# Minibinder variants against a DUF211 domain-containing protein

The target is a DUF211 domain-containing protein from Thermoproteaceae.

Target sequence: MSGGDEPLLRRVVLDVDAPSELEIIKLANELGRIKGVAAVYVKVEETDVGVLGLRIVMEGSIDFNEIRRVIEVNGAVIRSIDEVSVGEYILKG

Starting binder: SSKFERIGPFDTMEELRKAMKEVGFPESFKPNFSPDDKLAVYIGYPYGYIVMKENNKFYVLLEV

This is the structural model for those sequences.
């Protein structure tokens, strides 16, 4: 049972590899349309031949499976999940 | 992609903030671009409040 069994994320920070032809505005907008998203930040951290290294930060009350789906539909891959917060408060690690 | 009108370019965060206010973005939407951001997008809610930094210039994006 995907999606329904996991807690909603208050905040997540991702490292993502994307094809260089991906428009980051398109990705950010589609992430922003996920139910429960309050904010999206997408930054190009690195560029290489054919690849964008992205840092993505999202806050809200968000089903992670929807985040993964949107990233993967755009031809991108999550390299790592660097921060995850659940619950009402964002604790600083 | 073709669904957004770009307002700008603006040279500074101060000019960006002024433009955000003029188009009616809420005061609670406070993007925080770092000086070393080369290409970054912030989206705030309710949906439709989009700003971008590209090549040391700032833009407000309006969905059309």
């Amino acid at each position: 049972m995907s999606g329904g069994d996991e807690p909603l994320l208050r905040r997540v920070v991702l490292d993502v590899d994307a094809p260089s032809e991906l428009e980051i505005i398109k990705l950010a907008n589609e992430l922003g349309r996920i139910k429960g998203v309050a904010a999206v930040y997408v930054k190009v951290e690195e560029t290489d031949v054919g690849v964008l290294g992205l840092r993505i930060v999202m806050e809200g009350s968000i089903d992670f499976n929807e985040i993964r789906r949107v990233i993967e539909v755009n031809g991108a891959v999550i390299r790592s999940i660097d921060e995850v917060s659940v619950g009402e408060y964002i604790l600083k690690g | 992609s073709s669904k957004f009108e770009r307002i700008g370019p603006f040279d500074t965060m101060e000019e960006l903030r002024k433009a955000m206010k003029e188009v009616g973005f809420p005061e609670s939407f406070k993007p925080n671009f770092s000086p070393d951001d080369k290409l970054a997008v912030y989206i705030g809610y309710p949906y439709g409040y989009i700003v971008m930094k590209e090549n040391n210039k700032f833009y407000v994006l309006l969905e059309v």

All structures and binding effects described here are computed, not measured.

## Contacts along the target helix

The first candidate changes the binder at two positions, F4->R and I43->L, and predicted affinity falls sharply. In the starting binder, F4 rests against target I25 and N29, while I43 touches target A28 and N29 and makes a backbone hydrogen bond to target V40. The candidate has no reliably modelled pose. A charge beside the nonpolar target I25 may be costly, as may a differently branched side chain at binder position 43, but the effects cannot be separated. The starting binder remains the working design.

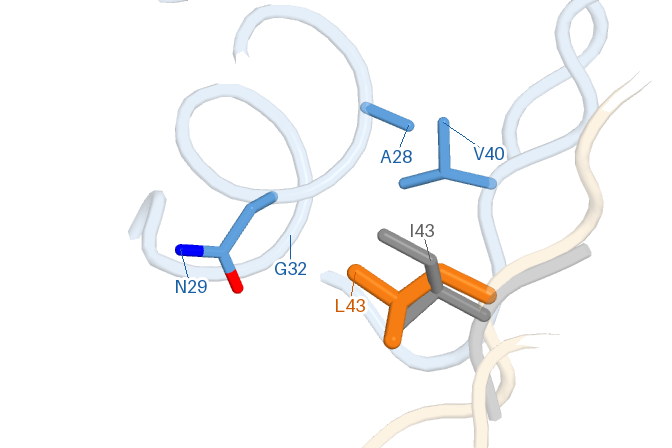
Binder I43->L with target A28, N29, G32 and V40; close-ups show the old side chain in gray, the new one in orange and target residues in blue. These views use one predicted model apiece and draw its polar contacts as dashes; some don't hold up in repeat predictions, and the text doesn't count them.

With L61->M, in the binder's fourth strand, predicted affinity rises. Both side chains lie against target I25, but their surroundings differ: binder I50 now reaches I25, and binder M52 no longer does. The flexible, unbranched methionine may let this hydrophobic cluster settle more comfortably. M61 enters the working design.

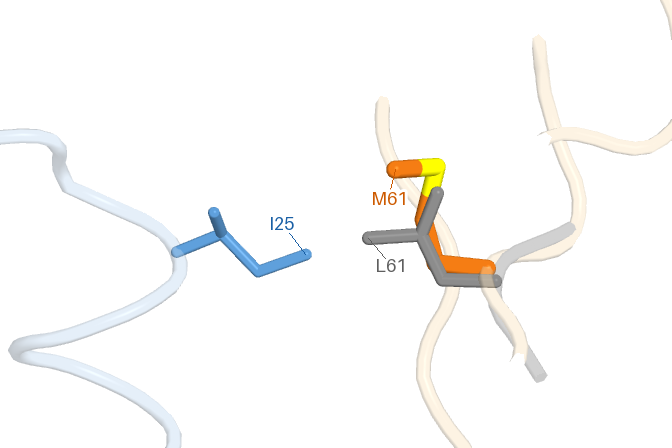
Binder L61->M beside target I25.

E63->N, further along the same strand, brings a large fall in predicted affinity. The glutamate forms a salt bridge with target R33, whereas the shorter, neutral asparagine only grazes it. Losing the charge pair is the likely cost, and E63 stays.

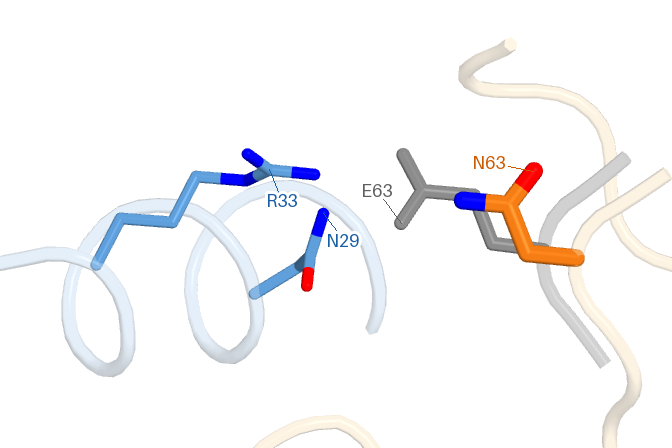
Binder E63->N with target N29 and R33.

## The paired strands and nearby loops

The next candidate carries A40->Y, and predicted affinity falls steeply. Binder A40 sits against target Y41 and K43, on the binder's second strand, which pairs with a target strand through backbone hydrogen bonds. No dependable complex is predicted with tyrosine, whose ring may be too bulky to fit beside those residues. The change is dropped.

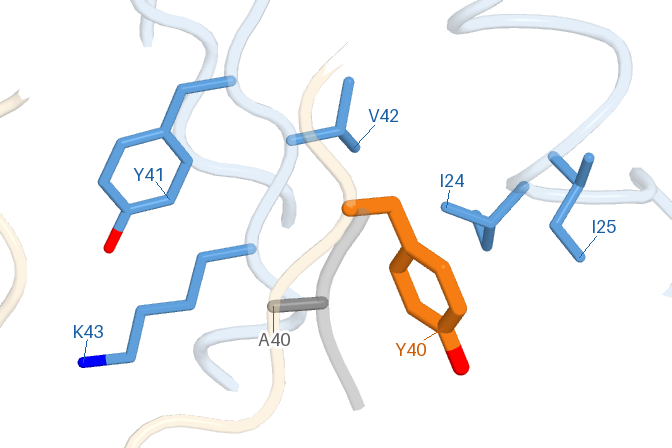
Binder A40->Y with target I24, I25, Y41, V42 and K43.

For V41->F, predicted affinity falls far below that of the working design. Binder V41 nestles among target I24, I25 and A28, and its backbone bonds to target V42. The phenylalanine variant cannot be placed with confidence. Since both residues are hydrophobic, size and shape are the probable obstacles, and valine is kept.

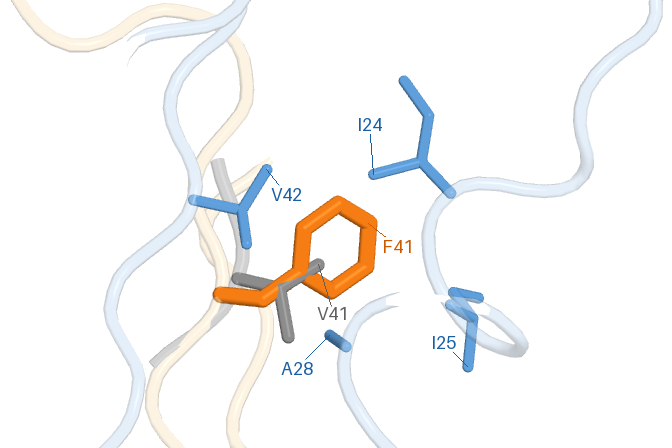
Binder V41->F among target I24, I25, A28 and V42.

Combining D37->N with I50->M makes predicted affinity fall heavily. In the working design, loop residue D37 forms a hydrogen bond with target Y41 and a salt bridge with target K43, while I50, on the third strand, touches target I25. Asparagine lacks the charge for that bridge, but with an uncertain pose and paired changes, neither can be singled out. Both are set aside.

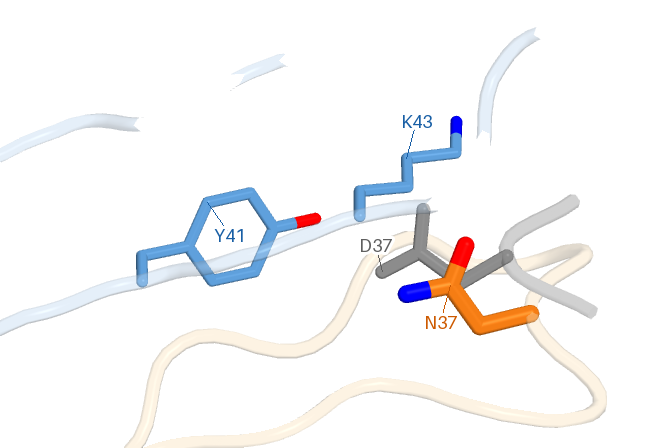
Binder D37->N near target Y41 and K43.

Y45->F, in the loop after the binder's second strand, leaves predicted affinity about level. Phenylalanine preserves both the backbone hydrogen bond and the packing with target A38, suggesting that the tyrosine hydroxyl adds little. The working design keeps Y45.

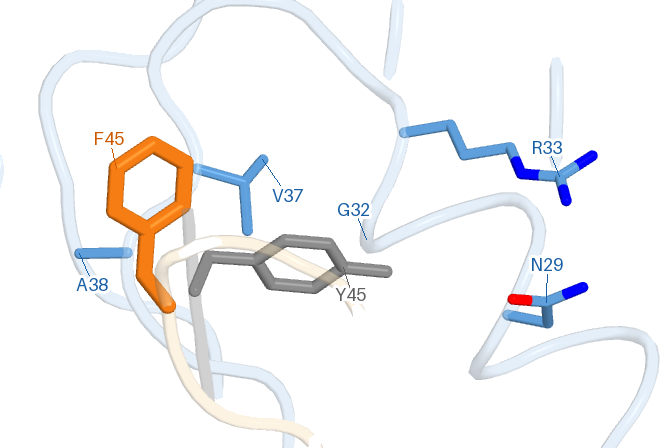
Binder Y45->F with target N29, G32, R33, V37 and A38.

When G44->L and I50->T come together, predicted affinity falls. Binder G44 hardly reaches target A38, and leucine only skims target A38 and A39. Threonine gives up most of the isoleucine's contact with target I25. Elsewhere, binder Y45 gains contact with target V37, but binder F4 and V41 lose target N29 and A28, respectively. A smaller, polar residue in the hydrophobic cluster could be responsible, as could the loss of a flexible glycine. Neither change is kept.

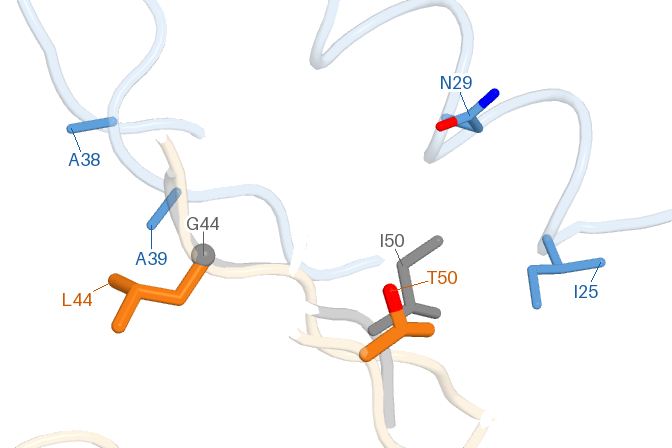
Binder I50->T and G44->L with target I25, N29, A38 and A39.

## The periphery and the second strand

At the binder's N-terminus, S1->Q leaves predicted affinity essentially unchanged. Neither residue makes lasting contact with the target, which probably explains the indifference. S1 is retained.

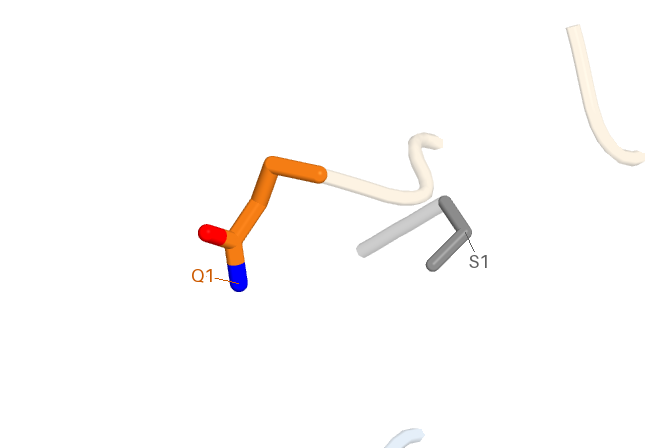
Binder S1->Q, with no target residue near enough to draw.

Predicted affinity for I43->D falls a long way. The isoleucine lies against target A28 and N29, with its backbone bonded to target V40, while the aspartate variant has no trustworthy pose. Burying a carboxylate here is probably costly, and aspartate also tends to form strands poorly. The change is not adopted.

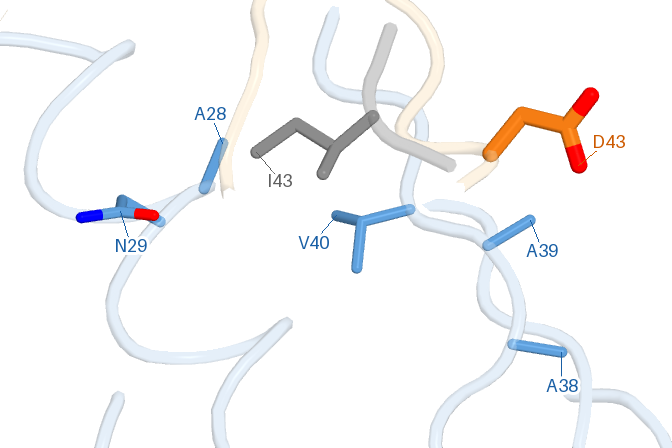
Binder I43->D, laid onto the earlier design's pose, with target A28, N29, A38, A39 and V40.

D37->L produces a steep fall in predicted affinity. Leucine can supply neither the aspartate's hydrogen bond to target Y41 nor its salt bridge to target K43, and no convincing complex emerges. This lone change suggests that the polar interactions at the end of the strand matter, and D37 stays.

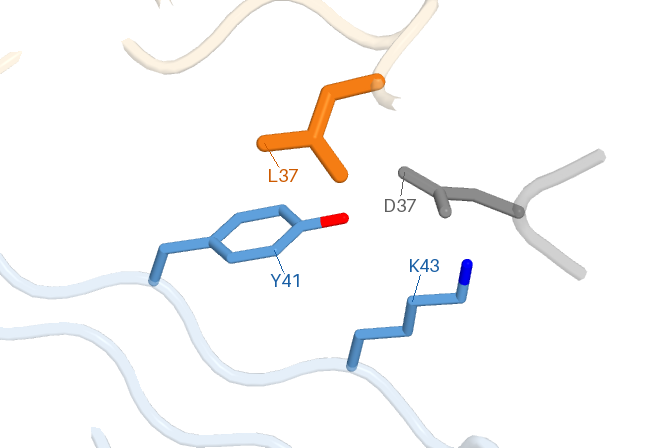
Binder D37->L, laid onto the earlier design's pose, with target Y41 and K43.

The next candidate pairs A40->S with I43->A, and predicted affinity rises. Binder S40 contacts target Y41 and K43 as alanine did. Binder A43 keeps the contact with target A28 and the backbone bond to target V40, but releases target N29. Binder I50 now reaches that asparagine, and binder M52 returns to target I25. A smaller residue at position 43 may let the binder's sheet sit closer to the helix, though the serine could also contribute. Both changes join the working design.

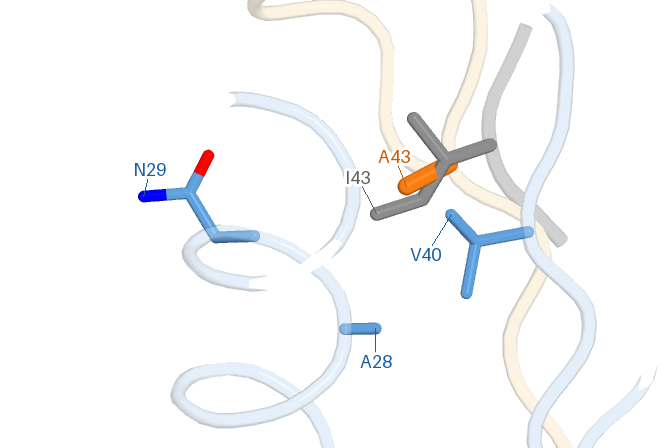
Binder I43->A with target A28, N29 and V40.

From there, A43->M makes predicted affinity fall sharply. The backbone bond to target V40 survives, but methionine lies against target N29 and G32 instead of A28, and binder I50 loses target I25. The long side chain seems to disturb the neighboring packing, so A43 remains.

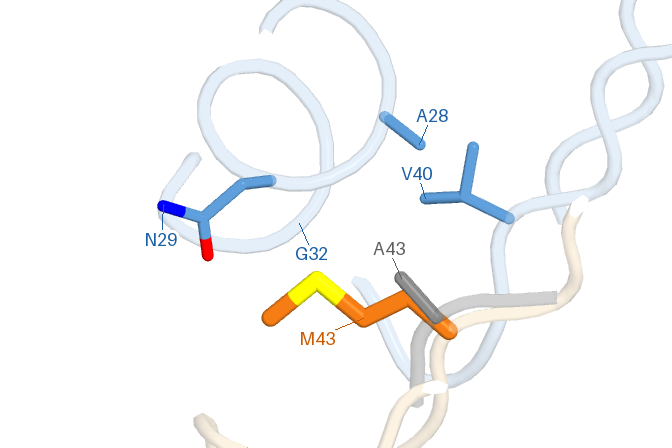
Binder A43->M with target A28, N29, G32 and V40.

## The hydrophobic patch around target I24 and I25

With V41->R comes a large fall in predicted affinity. Valine fits among target I24, I25 and A28, whereas the arginine variant has no reliable placement. Arginine is long and charged, and together with the phenylalanine result this points to a tight, nonpolar site. V41 is kept.

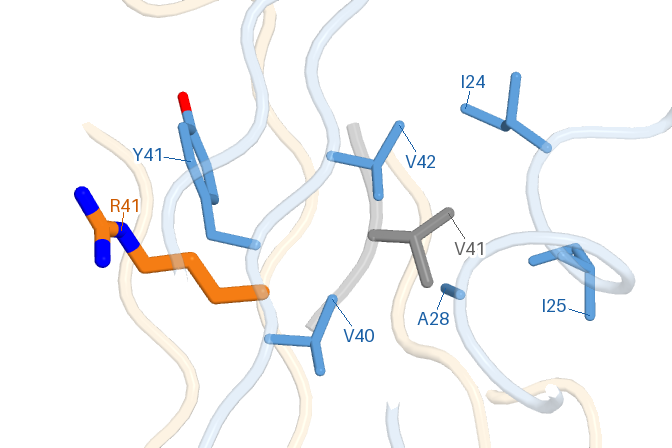
Binder V41->R, laid onto the earlier design's pose, with target I24, I25, A28, V40, Y41 and V42.

After I50->W, predicted affinity falls drastically. Isoleucine contacts target I25 and N29, but tryptophan finds no stable partner and the binder shifts on the target. Binder Y45, Y47 and M52 lose their packing against target A38, R33 and I25, respectively. The indole is probably too large for the original arrangement, and the change is discarded.

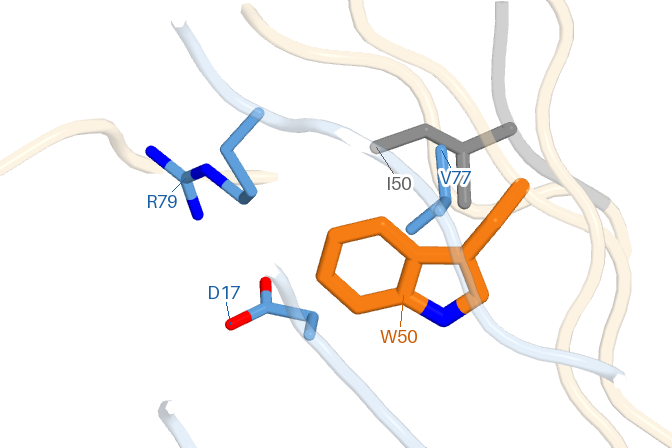
Binder I50->W, with the old binder laid onto the new pose and target D17, V77 and R79 drawn.

Another candidate carries I50->L, and predicted affinity rises. Leucine holds target I25 and N29 and also reaches target A28. Binder Y47 gains contact with target G32, while binder E63 and the backbone of binder G48 form hydrogen bonds to target N29. In exchange, binder Y45 loses its backbone bond and packing with target A38. Leucine matches isoleucine in size, so its different branching probably suits the helix better. L50 is carried forward.

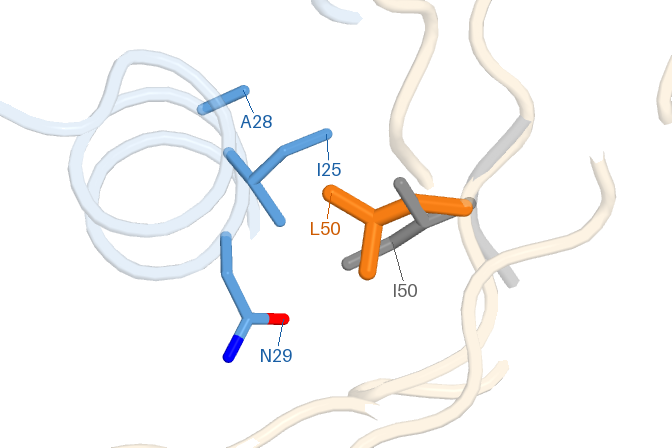
Binder I50->L against target I25, A28 and N29.

With L39->V, on the binder's second strand, predicted affinity falls. Valine retains the backbone bond and packing with target V44 but loses the leucine's contact with target I24, apparently because it is too short. The working design keeps L39.

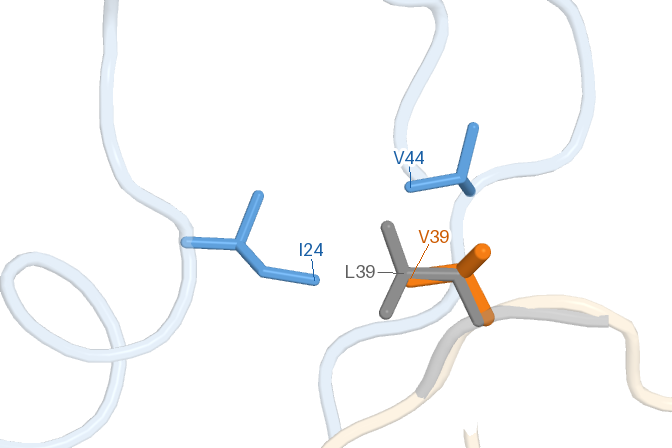
Binder L39->V with target I24 and V44.

## The whole interface

The best design of the series carries A40->S, I43->A, I50->L and L61->M, and its predicted affinity is far above that of the starting binder. Its interface is modelled with confidence.

Final binder: SSKFERIGPFDTMEELRKAMKEVGFPESFKPNFSPDDKLSVYAGYPYGYLVMKENNKFYVMLEV

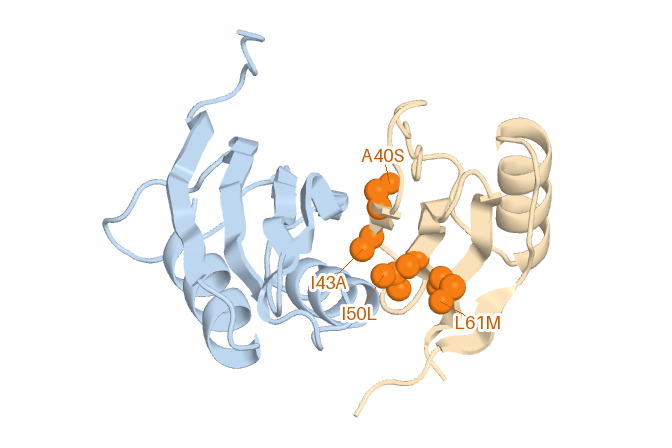
The final complex, with the target in pale blue, the binder in pale orange and side chains that differ from the start as orange spheres.

The predictions favor a binder strand whose positions 39, 41 and 43 make backbone bonds to target V44, V42 and V40. Along it, they prefer leucine at 39 to reach target I24 and a compact valine at 41. Small residues suit 40 and 43, where serine and alanine are supported as a pair.

Against the target helix, the favored side chains are hydrophobic: binder L50 spans target I25, A28 and N29, while binder F4, M52 and M61 gather around target I25. Acidic residues are preferred at the edges, with binder D37 facing target Y41 and K43, and binder E63 facing target N29 or, in earlier designs, R33.

Binder positions 1 and 45 tolerate the mild changes tried. The predictions argue against bulky aromatics at binder positions 40, 41 and 50, charge at 41 or 43, methionine at 43, a shorter side chain at 39, and removing the acids at 37 and 63.